# Mutating a nanobody against a bacterial ferredoxin

The nanobody covered a mostly helical surface of a bacterial ferredoxin, where a cluster of leucines lay among threonines, glutamines, a lysine and two aspartates, next to a short glycine loop. All structures and outcomes here were predicted by a structural model and remain unverified by experiment.

Target sequence: MNHQATHTASRSLQACIQMCQDCHTTCLQTLSYCLTQGGEHTEKGHLTTLQDCADICQTSADFMLRESHLHQHTCQACAEICLHCAEHCSKMNDETMQRCADVCRQCAESCREMASMHH

Starting nanobody: QVQLQESGGGSVQAGGSLTLSCAASGYTSNVLFMGWFRQAPGKENEGVAAINVRNGSPTYADSVKGRFTISRDNAKDTVYLRMNSLKPEDTAIYYCASFEYSRGKSEYDIYWGQGTQVTVSS

Residues were numbered sequentially along each chain, not by an antibody scheme. Each candidate was made from, and compared with, the best design so far, called the parent.

## R54K

Binder Arg54, in CDR2, had no steady contact with the target. The prediction was that R54K strengthened binding, and it was carried forward. Lys54 made no lasting contact either, but binder framework Gly47 gained a backbone-to-backbone hydrogen bond with target Gln37. The benefit was probably indirect.

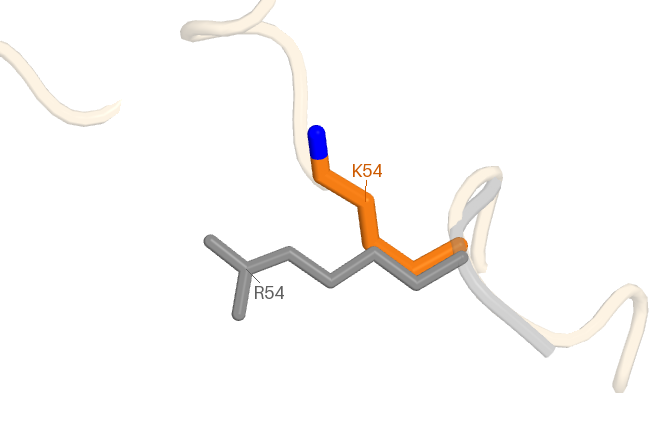
R54K, with the old side chain gray and the new one orange; target residues, blue in close-ups, were too distant to draw. Throughout, dashed lines are the polar contacts of just the one model drawn; the text goes by what most predictions agree on, which may be fewer bonds.

## N52D

Binder Asn52, also in CDR2, did not consistently touch the target. The computed outcome of N52D was no real change in binding, so the parent stayed. The new aspartate found no partner. Binder Tyr101 gained a hydrogen bond to target Asp52, without evident benefit.

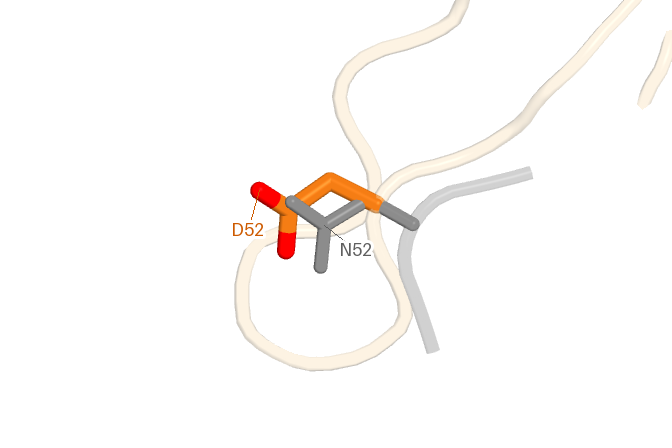
N52D, with no target residue near enough to draw.

## Y101I

Binder Tyr101, in CDR3, rested against target Gln51. With Y101I applied, binding was expected to weaken sharply, and the mutation was dropped. The candidate could not be placed reliably on the target. A short, branched isoleucine probably lacked the reach and flat face of the tyrosine ring.

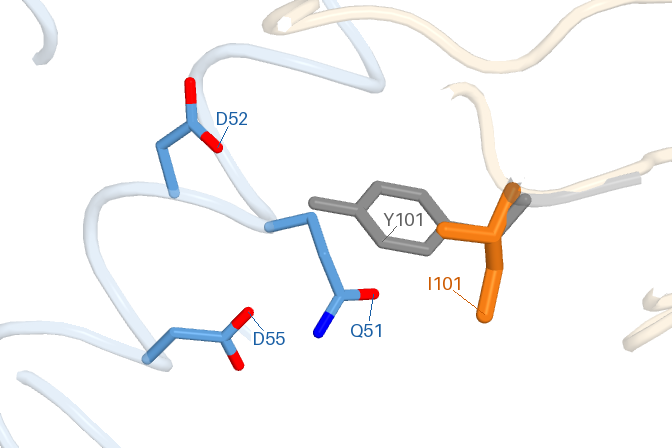
Y101I laid onto the parent's pose, with target Gln51, Asp52 and Asp55.

## F33Y

Binder Phe33, in CDR1, lay against target Leu31 and Leu35. The F33Y candidate was predicted to bind better and became the parent. Tyr33 kept both leucine contacts. Elsewhere, binder Thr59 reached target Ser32 and binder Tyr101 hydrogen-bonded to target Asp52, while binder Asp109 lost its salt bridge to target Lys44. The retained ring apparently preserved the hydrophobic fit, but the added hydroxyl had no clear role.

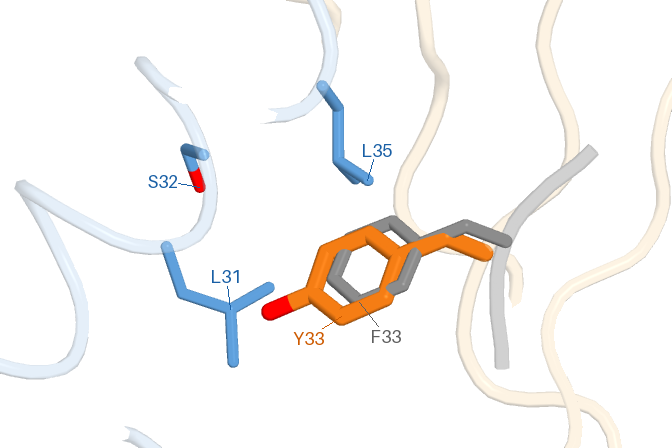
F33Y beside target Leu31, Ser32 and Leu35.

## A50V, Y101H, R103N and E107T

Binder Ala50, in CDR2, touched target Leu35. In CDR3, Tyr101 contacted target Gln51 and Asp52, Arg103 formed a salt bridge with target Asp55, and Glu107 formed another with target Lys44 while touching target Thr48. Together, the mutations amounted to a large downgrade in predicted binding and were discarded. No dependable pose emerged. Removing both bridging charges may have mattered, though no single mutation could be blamed.

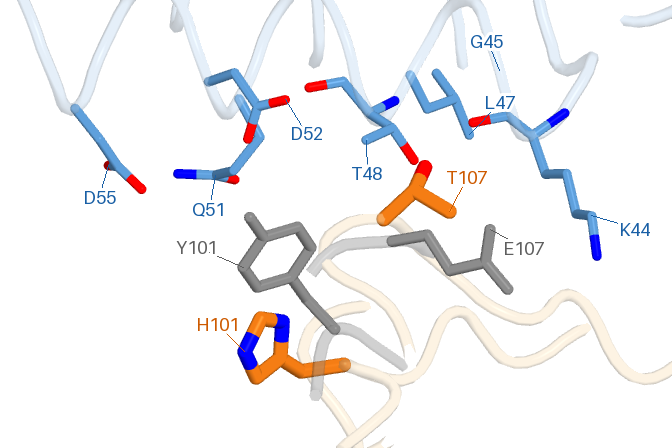
E107T and Y101H laid onto the parent's pose, near target Lys44, Thr48, Gln51, Asp52 and Asp55.

## K105R

Binder Lys105, in CDR3, had no regular partner on the target. K105R was predicted to be on par with the parent and was not kept. Arg105 also stayed free, and binder Glu107 lost contact with target Thr48. Exchanging one unengaged positive side chain for another presumably changed little.

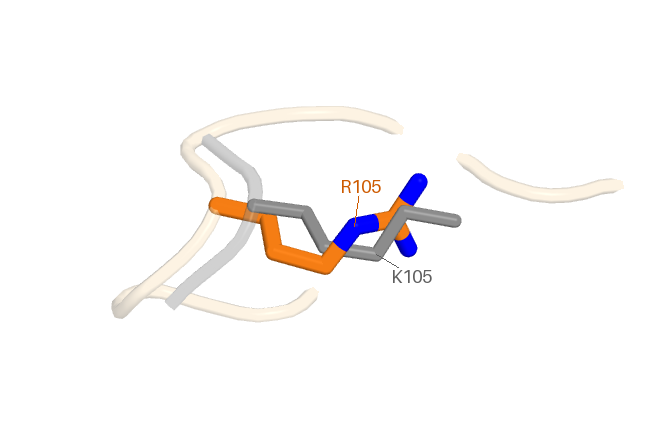
K105R, with no target residue within drawing range.

## Y33L

Binder Tyr33 covered target Leu31 and Leu35. The prediction was that Y33L greatly weakened binding, so tyrosine stayed. The complex had no trustworthy arrangement. Hydrophobicity alone seemed insufficient here, perhaps because the two target leucines needed a broad aromatic face.

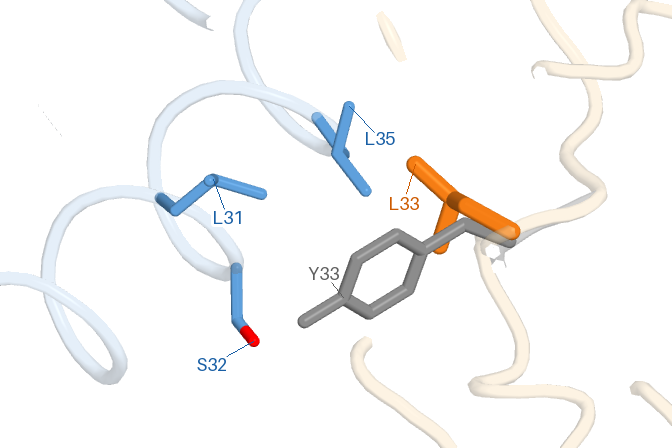
Y33L laid onto the parent's pose, with target Leu31, Ser32 and Leu35.

## F99Y

Binder Phe99, in CDR3, sat against target Leu35, Thr42 and Leu47. The computed outcome of F99Y was a large loss of binding, and the parent was retained. Tyr99 still touched both leucines but no longer the threonine. That modest change hardly explained the size of the loss, although placing an unpaired hydroxyl among hydrophobic side chains may have been costly.

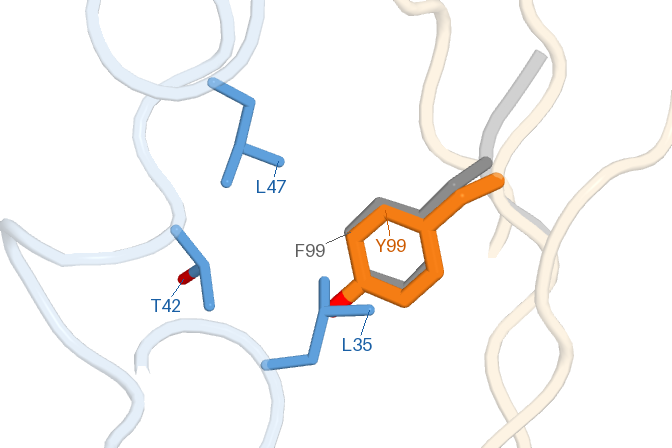
F99Y beside target Leu35, Thr42 and Leu47.

## S102D

Binder Ser102, in CDR3, made no sustained target contact. With S102D applied, binding was expected to remain about the same, and the parent stood. Asp102 did not engage the target either, so its charge probably faced solvent.

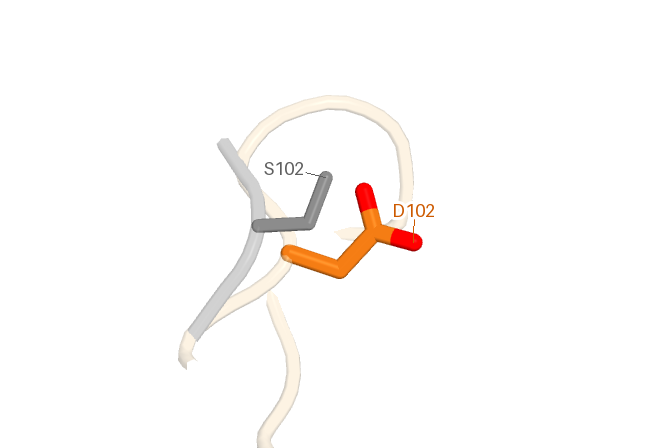
S102D, with no target residue close enough to show.

## L32D, Y33F, V53M and S102D

In CDR1, Leu32 only grazed target Gln51, while Tyr33 lay on target Leu31 and Leu35. Val53 in CDR2 and Ser102 in CDR3 had no stable contacts. This candidate was predicted to bind better and became the parent, with all four mutations.

The restored Phe33 held both target leucines, while binder Asp32, Met53 and Asp102 had no steady partners. Binder Tyr101 gained packing against target Thr48, as did binder Glu107 against target Lys44, and binder Thr59 left target Ser32. No one mutation could take the credit, though a shift in how CDR3 sat may have helped.

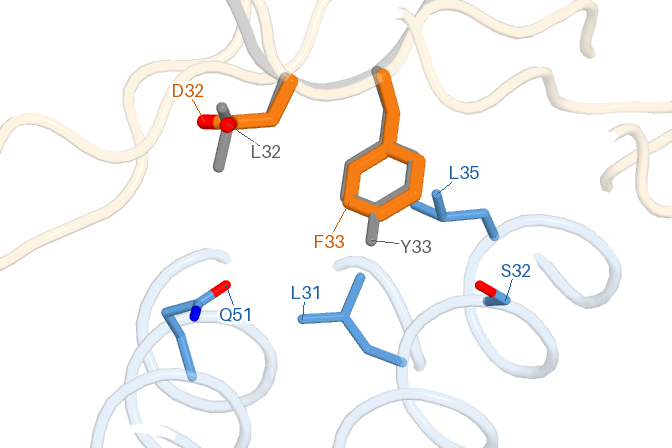
Y33F and L32D with target Leu31, Ser32, Leu35 and Gln51.

## Y101K

Binder Tyr101 now leaned on target Thr48 and Gln51 and hydrogen-bonded to target Asp52. Y101K amounted to a steep downgrade in modelled binding and was dropped. Lys101 touched only target Thr48, forming no salt bridge with the aspartate.

Binder framework Phe37 lost target Leu35, Gly38 and Thr42. New contacts from binder Phe33, Thr59 and Ser106 to target Gln51, Ser32 and Thr48, respectively, did not appear to compensate. The tyrosine may have helped orient the whole nanobody.

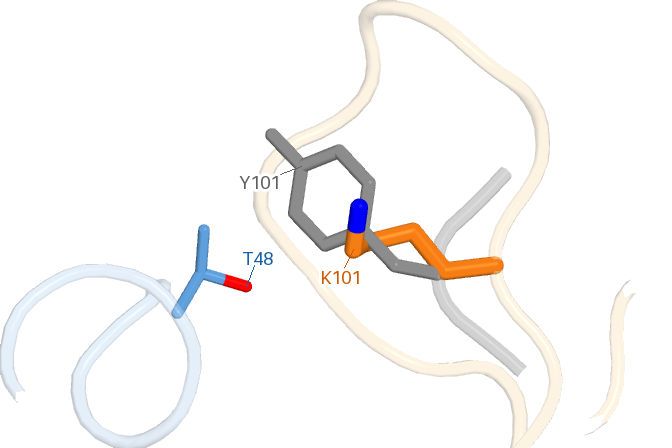
Y101K with target Thr48, the parent laid onto the candidate's pose.

## K105R on the updated parent

Binder Lys105 still had no steady target contact. K105R was predicted to bind about as tightly as this parent and was not adopted. Arg105 came near the like charge of target Lys44, and binder Tyr101 lost contact with target Thr48. Neither change seemed to cost much.

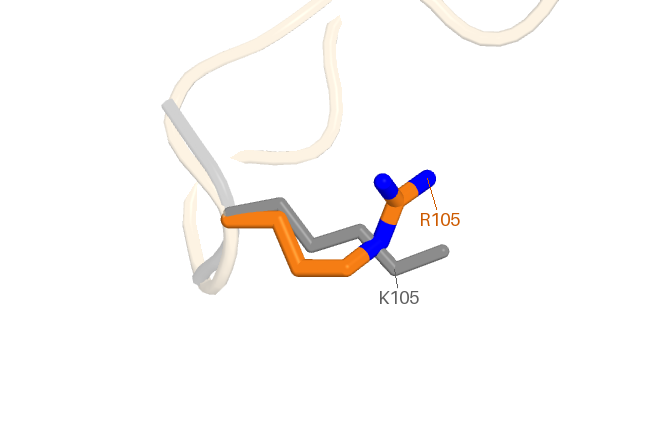
K105R in the updated parent, with no target residue near enough to draw.

## F33I, S106Y, Y108E and I110L

Binder Phe33 contacted target Leu31 and Leu35. In CDR3, Ser106 brushed target Thr48 and Asp52, and Ile110 rested on target Lys44. Binder Tyr108 lay against target Leu31, Leu47 and Gln51, with a hydrogen bond to that glutamine and a backbone hydrogen bond to target Thr48.

The prediction was that these mutations severely weakened binding, and none was kept. No reliable pose was found. Removing two rings from the leucine patch and putting a charge there was a plausible cause, but the effects could not be separated.

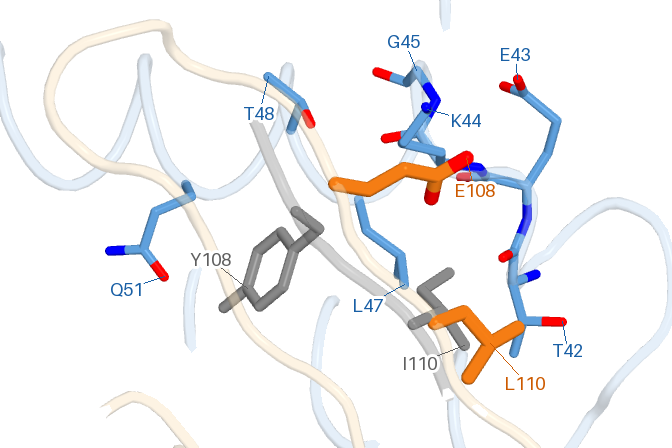
Y108E and I110L laid onto the parent's pose, near target Lys44, Leu47, Thr48 and Gln51.

## F33S

Binder Phe33 spanned target Leu31 and Leu35. The computed outcome of F33S was a major loss of binding, so phenylalanine remained. The candidate's placement was uncertain. A small, polar serine probably left the leucines uncovered, consistent with a need for a ring here.

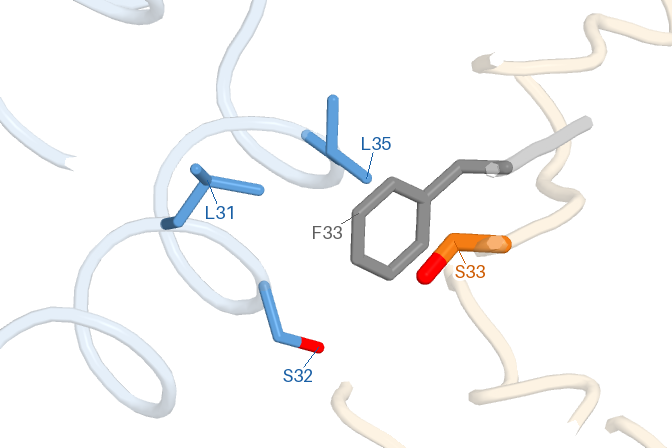
F33S laid onto the parent's pose, with target Leu31, Ser32 and Leu35.

## Y101G, R103K, Y108F and I110F

All four sites lay in CDR3. Binder Tyr101 contacted target Thr48, Gln51 and Asp52, and binder Arg103 paired with target Asp55. Binder Tyr108 engaged target Leu31, Leu47, Thr48 and Gln51, and binder Ile110 touched target Lys44.

With these mutations applied, binding was expected to weaken greatly, and the parent was retained. No convincing pose resulted. Losing the Tyr101 ring fitted the earlier single mutations there, although the other changes may have contributed.

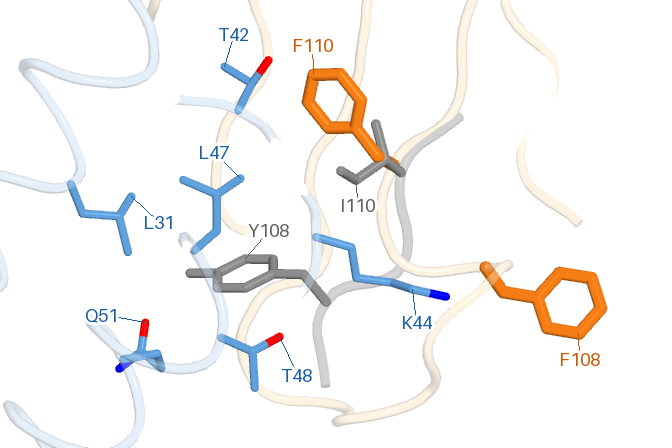
Y108F and I110F laid onto the parent's pose, near target Leu31, Lys44, Leu47, Thr48 and Gln51.

## The final design

The best design carried L32D, V53M, R54K and S102D, with position 33 back at phenylalanine. It was predicted to bind far better than the start, with moderate confidence in the modelled interface. None of the changed side chains steadily touched the target, so direct contacts did not explain the gain.

Final nanobody: QVQLQESGGGSVQAGGSLTLSCAASGYTSNVDFMGWFRQAPGKENEGVAAINMKNGSPTYADSVKGRFTISRDNAKDTVYLRMNSLKPEDTAIYYCASFEYDRGKSEYDIYWGQGTQVTVSS

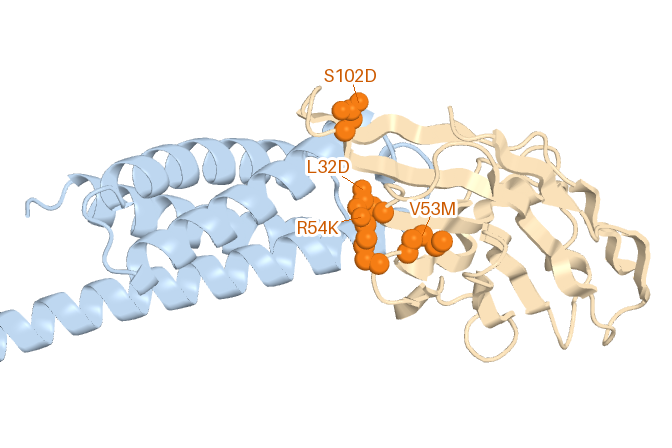
The final complex, with the target pale blue, the binder pale orange and side chains differing from the start as orange spheres.

## What this target wants from a binder

The predictions favored aromatic side chains over target Leu31, Leu35 and Leu47: phenylalanine or tyrosine at binder position 33, phenylalanine at 99 and tyrosine at 108, though the last was only varied in combinations. They also favored binder Tyr101, which combined packing and hydrogen bonding at target Thr48, Gln51 and Asp52.

Around this core, the best model paired binder Arg103 with target Asp55 and binder Glu107 with target Lys44. Binder Phe37, Ala50, Thr59 and Ile110 added packing, and binder Gly47 a backbone hydrogen bond. None of these positions was mutated alone.

The predictions argued against leucine or serine at binder position 33, a hydroxyl on the ring at 99, and isoleucine or lysine at 101. They favored keeping those rings and varying loop positions outside the contact surface, where mutations were tolerated and sometimes helpful.